Biochemist: How does an antibody grip an open sheet where small nonpolar side chains lie among polar and charged ones? It has to cover the greasy parts without stranding the rest away from water. Our target is the iron-sulfur cluster assembly protein CyaY from Azotobacter vinelandii.

Target: MSLTEARFHELIDDLQQNVEDVFEDSDLDVDLENSAGVLSVRFENGSQLILSRQEPLRQLWLAARSGGFHFDYDEAGGRWICDASGDSLGELLARVTLEQIGEELEFPEL

Starting Fv: VH: QVTLVESGGGVVQPGRSLRLSCAFSGFSLYWMVVGVGWIRQAPGKGLEWVAHIYYEDAKQYNPALKSRFTISRDNSKNTLYLQMNSLRAEDTAVYFCARIEWQNDWLFDYWGQGTTVTVSS VL: DIQMTQSPSFLSASVGDRVSITCKASQDIKKYVAWYQQKPGKAPKLLIYYASKLQSGVPDRFSGSGSGTDFTLTISSLQPEDFATYYCQQYYSTPWTFGQGTKLEIK

Co-folded model of the target and the binder:
């Protein structure tokens, strides 16, 4: 059963807040911007992570230095899962943050 | 307006080297554009991916070309380079410079007109 | 390497026709396929990405569909300016590879 539009946006809003909280609670000097439903995380070295929503597909899209990643919500597991690799959003965010700035962060189950 | 202009093509003998340049404008590597790359097209043939640079010099190459070709860029000059060594007849092609941008899923959205490399004895 | 096989290699059609071009991947690539249009003497132009997303500025007579291994580009009402060669491309894994192309001629 596919997500309703309202539930999809609620889930995206929740995950974006969780991601913002991780970076805000860290010692990292990052610039966070959430505008028009798109979360941008800009690191001091100028690189970015961008979390956007693709409503017609009911997907979260992550843009990182290493590429673009697309996530479906797994209702059973309560997580966003990359359609190509099977990684969770939390796992992939940790990986790309380490790759881009050399810092290890822990993300909640996303 | 986004533009990409390739240069440095020409006629060269097998075994020689050639360096291609791509001057680009209308976007900033510090803002929205995180990659640029090279695609080639042999006469009468289809497209072949050569290499690209992501944000902060993350590079990926076609494995068949990696031993002979080197991609690089100079962000202060908005210029992309392709160093091609040990050239072979099969390297004869039009070489296109193209932008990779996150909003269209890291695909080549703007292309230059290309520069022609001919490897001939 | 992932092979992309296009069919037909050559297609002749009239203005106003509905045409379809297919592309088959040698393995499951989910929806990681793009379509490009290339007119003679010009660089390719991105039309479709992620199997079905229309690139900005591309007319809505172009559409894409499919997932897994079988993908289709459709032009719903062929226009004179659609005379071109069309390429599919997979970007599921490197090396990124293109189909051999489909040359579309207008009768």

Structural biologist: Every structure and every effect on binding here is computed, not measured. Numbering is sequential along each chain; antibody residues carry VH or VL, and unlabelled ones are CyaY's. Each candidate is built on and compared with the parent, the best design so far.

Biochemist: The starting Fv has no reliable placement, so its contacts are unknown. Assume VH p.Glu56Ser + p.Trp106Leu were introduced, in CDR-H2 and CDR-H3. Is binding predicted to drop?

Structural biologist: Yes, it's predicted to drop, so the parent stays. This candidate has no settled placement either, leaving no contacts to explain why.

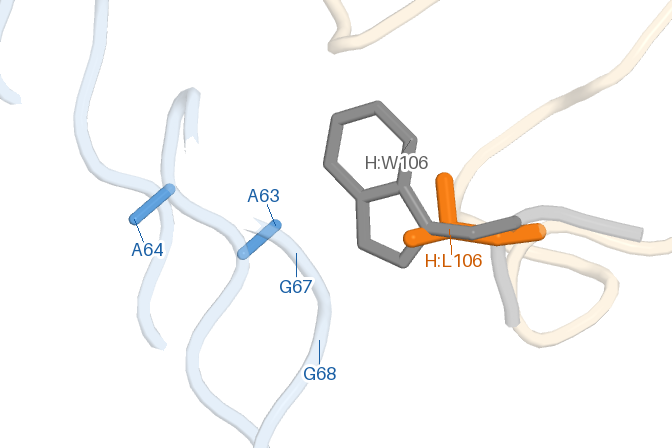
VH p.Trp106Leu, with the old side chain gray, the new one orange, and target Ala63, Ala64, Gly67 and Gly68 blue. These views use one predicted model apiece and draw its polar contacts as dashes; only those that persist from model to model count as bonds in the text.

Biochemist: True or false: with VL p.Tyr32His in CDR-L1, the Fv is no longer predicted to bind as well as the parent.

Structural biologist: True, it's expected to bind less well, and tyrosine stays. Histidine's smaller, more polar ring may offer less packing surface, but neither model is dependable enough to tell.

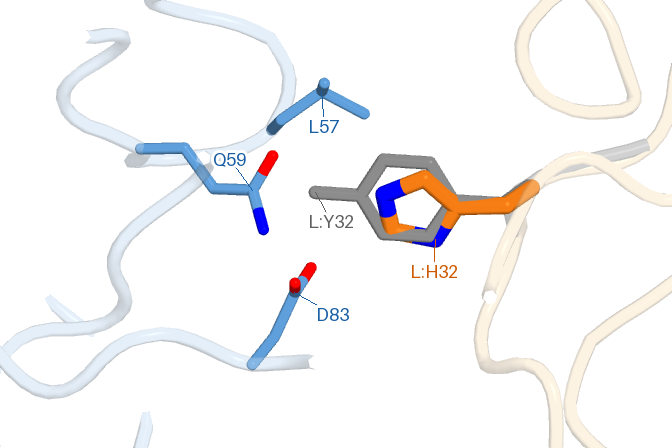
VL p.Tyr32His near Leu57, Gln59 and Asp83, with the parent overlaid on the new pose.

Biochemist: Up, down or flat: how does VH p.Tyr55Trp + p.Trp106Phe, in CDR-H2 and CDR-H3, affect predicted binding?

Structural biologist: Up, and it becomes the parent. The Fv now has a defined position, with VH Trp55 against Arg65 and VH Phe106 over Ala63, Gly67 and Gly68. A broad indole suits arginine, while alanine and glycines leave room for a flat ring near the backbone. Either mutation could be responsible.

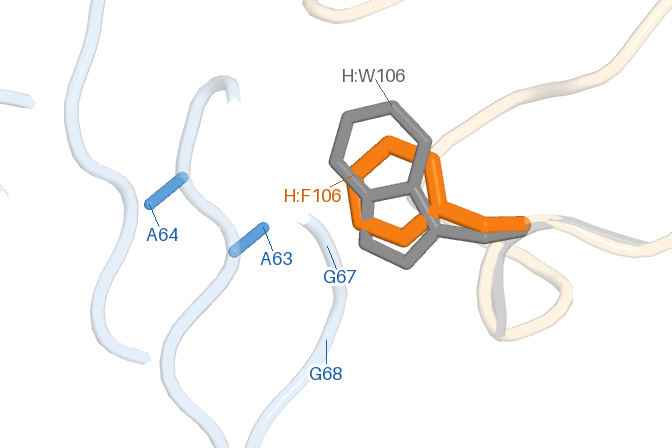
VH p.Trp106Phe beside Ala63, Ala64, Gly67 and Gly68.

Biochemist: VL Lys30, in CDR-L1, rests against Ala84. Is predicted binding lost with VL p.Lys30Gln?

Structural biologist: Yes, it declines sharply in the model, and we keep lysine. The placement becomes uncertain. Positive charge may help near acidic Asp83, but the alanine contact alone doesn't explain so large a loss.

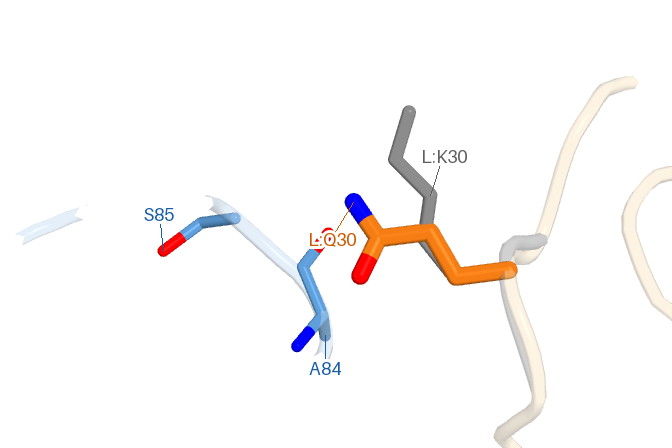
VL p.Lys30Gln near Ala84 and Ser85, with the parent superimposed.

Biochemist: VH Trp55 touches Arg65, while VL Tyr32 hydrogen-bonds to His70 and Asp83 and lies against both and Ala84. Assume VH p.Trp55Tyr + VL p.Tyr32Trp were introduced. Is binding predicted to drop?

Structural biologist: Yes, steeply, so the parent stands. No trustworthy arrangement remains. The VL mutation removes a hydrogen-bonding hydroxyl and the VH mutation shrinks a ring; either might hurt.

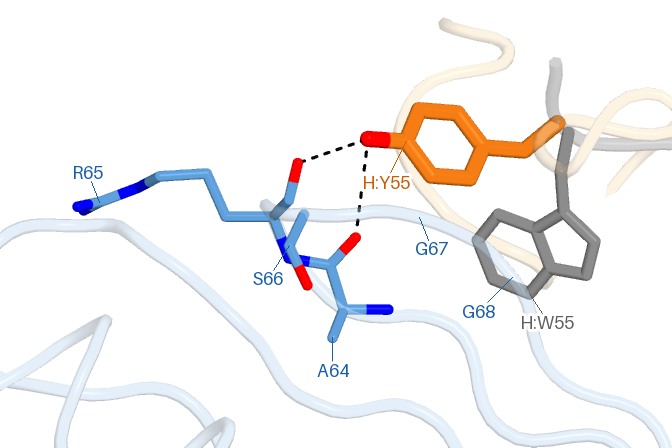
VH p.Trp55Tyr in an overlay showing target residues Ala64 through Gly68.

Biochemist: VH Met32, in CDR-H1, grazes Gln48. VH Asp105, in CDR-H3, leans on Trp61 and hydrogen-bonds to His70. True or false: VH p.Met32Thr + p.Asp105Asn weakens predicted binding.

Structural biologist: True, greatly, and neither is kept. The Fv no longer docks convincingly. Losing the carboxylate beside His70 is a plausible cause, though this pair can't separate the two mutations.

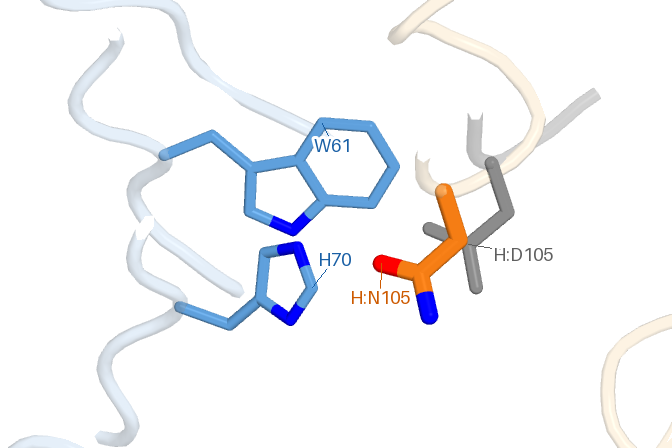
VH p.Asp105Asn near Trp61 and His70, with the parent superimposed.

Biochemist: VH p.Trp55Tyr + p.Asp105Glu changes the ring on Arg65 and the acid beside Trp61 and His70. Is predicted binding up, down or flat?

Structural biologist: Far down, with no dependable placement, so the parent stays. Glutamate keeps the charge but could overshoot the histidine. The smaller ring could equally be to blame.

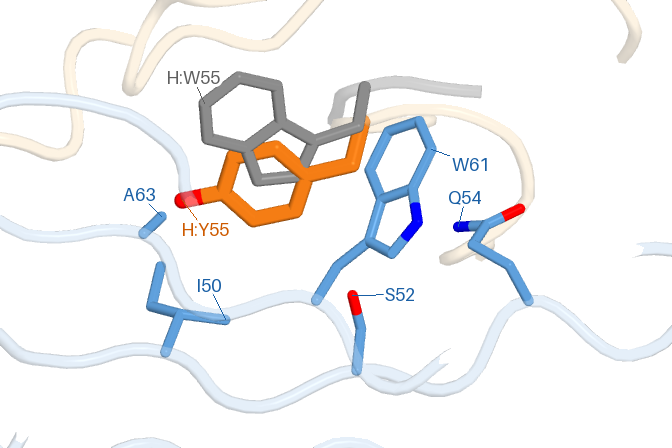
VH p.Trp55Tyr in an overlay showing Ile50, Ser52, Gln54, Trp61 and Ala63.

Biochemist: Is predicted binding lost with VH p.Trp55Tyr + p.Phe106Met, which replaces the rings on Arg65 and on the alanine-glycine patch?

Structural biologist: Yes, it declines heavily, and both rings are retained. The candidate's orientation is unresolved. Every candidate restoring VH Tyr55 has fared badly, which suggests tryptophan matters, but each carries a second mutation.

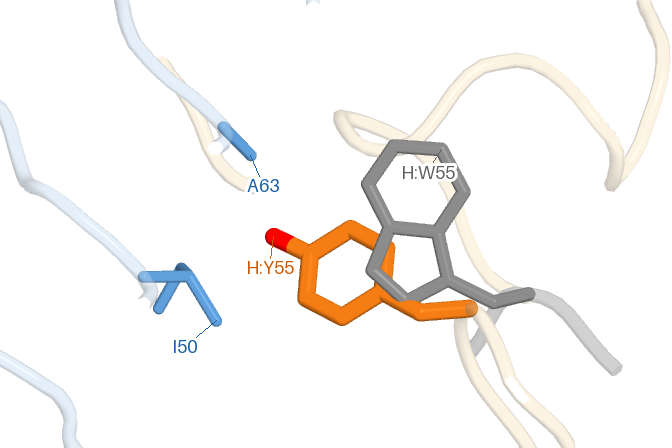
VH p.Trp55Tyr in an overlay showing Ile50 and Ala63.

Biochemist: In CDR-H1, VH Trp31 lies against Arg42 and makes a backbone hydrogen bond to Gln48, which VH Met32 only brushes. Assume VH p.Trp31Thr + p.Met32Ser were introduced. Is binding predicted to drop?

Structural biologist: No, it's predicted to rise, giving a new parent. VH Thr31 hydrogen-bonds to Gln48, and VH Ser32 bonds to that residue's backbone while nestling against Ser47 and Arg65. Neighbouring VH Val33 gains contact with Ile50 and Ala63. Together, the smaller polar side chains seem to let the loop settle closer to the sheet.

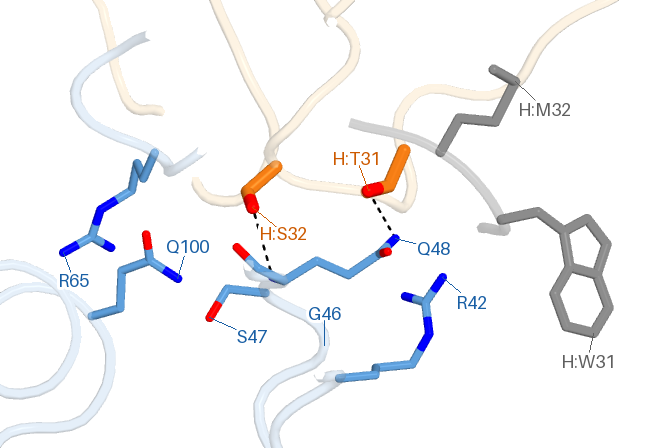
VH p.Trp31Thr + p.Met32Ser near Arg42, Ser47, Gln48 and Arg65, with the parent superimposed.

Biochemist: VH Ser32 now holds that spot, and VH Asp105 still meets Trp61 and His70. True or false: with VH p.Ser32Thr + p.Asp105Val, modelled binding falls short of the parent's.

Structural biologist: True, by a wide margin, so both are dropped. No credible pose emerges. Threonine's extra methyl might crowd the loop, and valine's side chain cannot hydrogen-bond to His70.

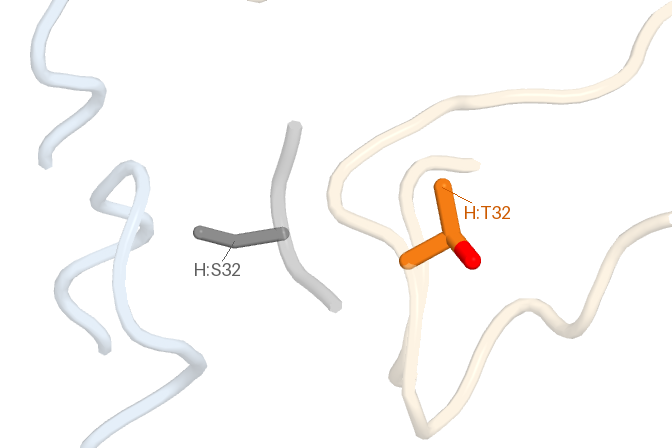
VH p.Ser32Thr in an overlay, with no target residue near enough to draw.

Biochemist: VL Lys53, in CDR-L2, hydrogen-bonds to Gln54. Up, down or flat: what does VL p.Lys53Tyr do to predicted binding?

Structural biologist: About flat, so the parent stays. Tyrosine keeps the bond and adds packing against Gln54, Leu57 and Trp61. Elsewhere, VH Thr31 gains backbone hydrogen bonds and VH Trp55 gains contact with Arg65, but VH Ser32 loses its Ser47 contact and Gln48 bond, and VH Val33 leaves Ala63. The gains and losses may cancel.

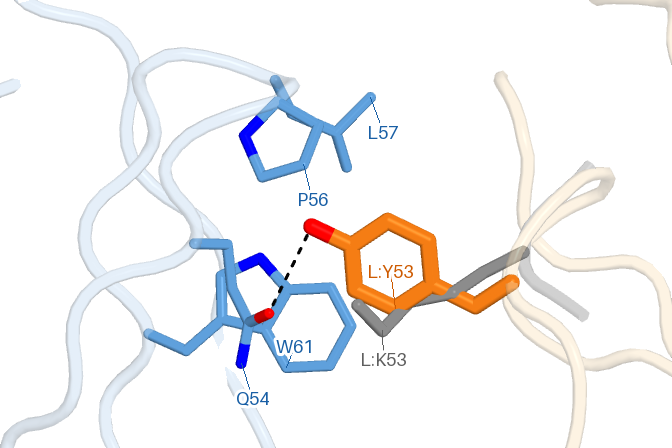
VL p.Lys53Tyr beside Gln54, Pro56, Leu57 and Trp61.

Biochemist: VH Trp102, in CDR-H3, covers Ile50 and Ala63. Is predicted binding lost with VH p.Trp102Phe?

Structural biologist: Yes, it declines, and tryptophan stays. Phenylalanine keeps those partners and adds Ser52, Trp61 and Leu62. Some backbone hydrogen bonds appear elsewhere, but VH Ser32 again loses its hold on Ser47 and Gln48, and VH Trp55 leaves Asn45. Perhaps the larger ring positions the neighbouring loops better. Touching more residues needn't mean a better fit.

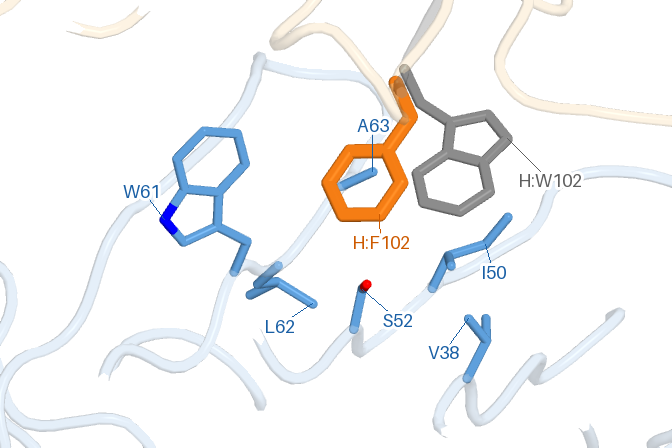
VH p.Trp102Phe among Ile50, Ser52, Trp61, Leu62 and Ala63.

Biochemist: Assume VH p.Asp105Asn were introduced alone, at the contact with Trp61 and His70. Is binding predicted to drop?

Structural biologist: Yes, it's predicted to drop sharply, so aspartate remains. The placement turns unreliable. Asparagine is nearly the same size but neutral, suggesting that the histidine favors a carboxylate partner. This mutation could also account for the earlier loss alongside VH p.Met32Thr.

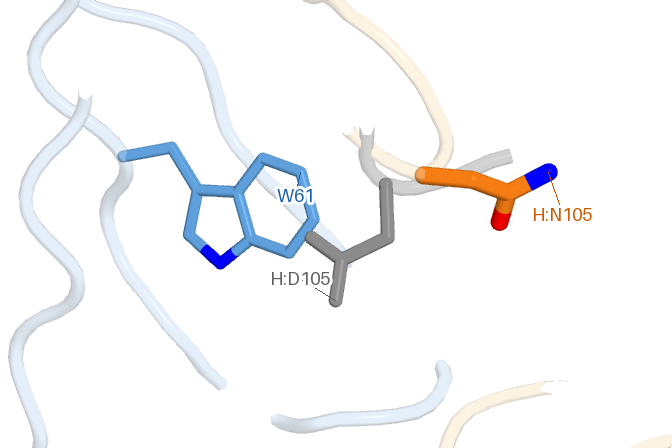
VH p.Asp105Asn near Trp61, with the parent superimposed.

Biochemist: VL Lys31, in CDR-L1, has no consistent partner, and VL Lys53 bonds to Gln54. True or false: with VL p.Lys31Arg + p.Lys53Asn, the Fv is predicted to bind less well.

Structural biologist: False; it's predicted to bind far better and becomes the parent. VL Arg31 just brushes Leu57, and VL Asn53 keeps the Gln54 bond. A short amide may make that bond with less loss of flexibility, but the contacts don't explain so large a gain, and neither mutation can be credited alone.

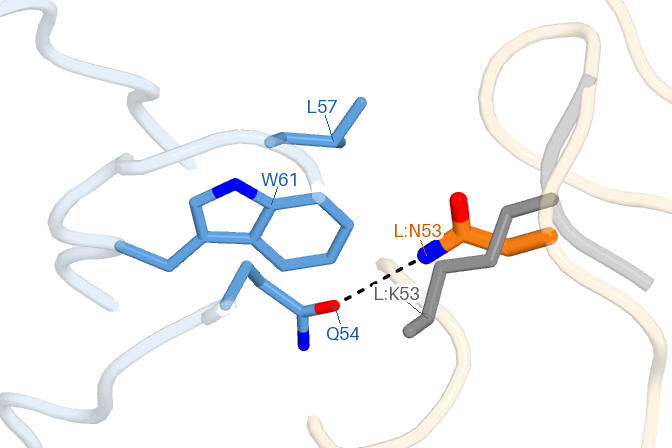
VL p.Lys53Asn beside Gln54, Leu57 and Trp61.

Biochemist: VH Phe106 lies over Ala63, Gly67 and Gly68. Up, down or flat: how does VH p.Phe106Met alone affect predicted binding?

Structural biologist: Far down, so phenylalanine stays. Methionine finds no lasting contact. VH Ser32 loses Ser47, Gln48 and Arg65, while VH Val33 picks up Ala64 and VH Trp102 picks up Gly67. A flexible chain probably cannot anchor this shallow patch as a rigid ring does, letting the interface shift.

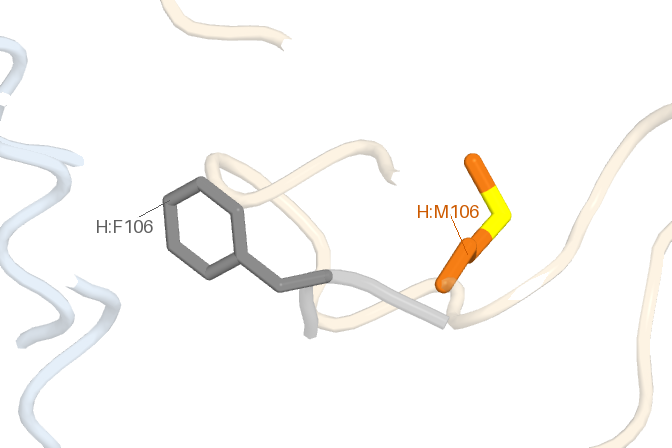
VH p.Phe106Met in an overlay, with no target residue close enough to show.

Biochemist: Which design ranks highest overall?

Structural biologist: The one carrying VH p.Trp31Thr + p.Met32Ser + p.Tyr55Trp + p.Trp106Phe and VL p.Lys31Arg + p.Lys53Asn. It's predicted to bind far better than the start, with a confidently modelled interface.

Its sequence: VH: QVTLVESGGGVVQPGRSLRLSCAFSGFSLYTSVVGVGWIRQAPGKGLEWVAHIYWEDAKQYNPALKSRFTISRDNSKNTLYLQMNSLRAEDTAVYFCARIEWQNDFLFDYWGQGTTVTVSS VL: DIQMTQSPSFLSASVGDRVSITCKASQDIKRYVAWYQQKPGKAPKLLIYYASNLQSGVPDRFSGSGSGTDFTLTISSLQPEDFATYYCQQYYSTPWTFGQGTKLEIK

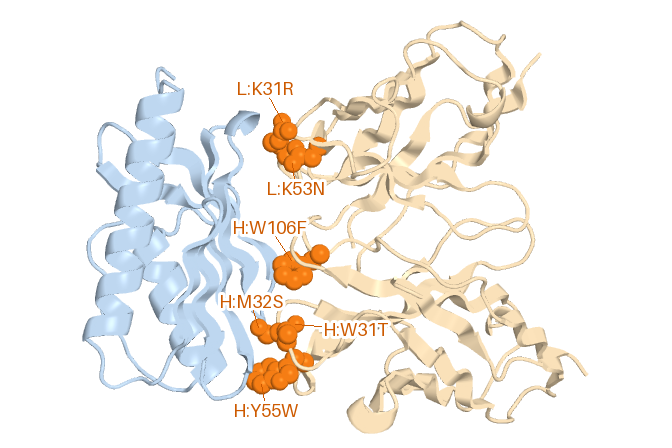
The whole final complex, with CyaY pale blue, the Fv pale orange, and side chains differing from the start as orange spheres.

Biochemist: So what does CyaY want from a binder?

Structural biologist: The predictions favor aromatic rings across the sheet and its edge: VH Phe106 on the alanine-glycine patch, VH Trp102 on Ile50 and Ala63 with help from VH Val33, and VH Trp55 on Arg65. Beside His70 they favor a short acid, VH Asp105. Near Gln48, the small hydroxyl-bearing VH Thr31 and VH Ser32 do well as a pair.

VL Tyr32 and VL Tyr50 combine packing with hydrogen bonds around His70, Asp83 and Gln59, while VL Tyr49 covers Trp61 and VL Tyr92 covers Ala84, though only the first of these tyrosines is varied here. The predictions also favor keeping VL Lys30 and pairing VL Arg31 with VL Asn53, which bonds to Gln54.

They argue against neutralizing VH Asp105, shrinking VH Trp102, or trading the ring of VH Phe106 for a flexible chain.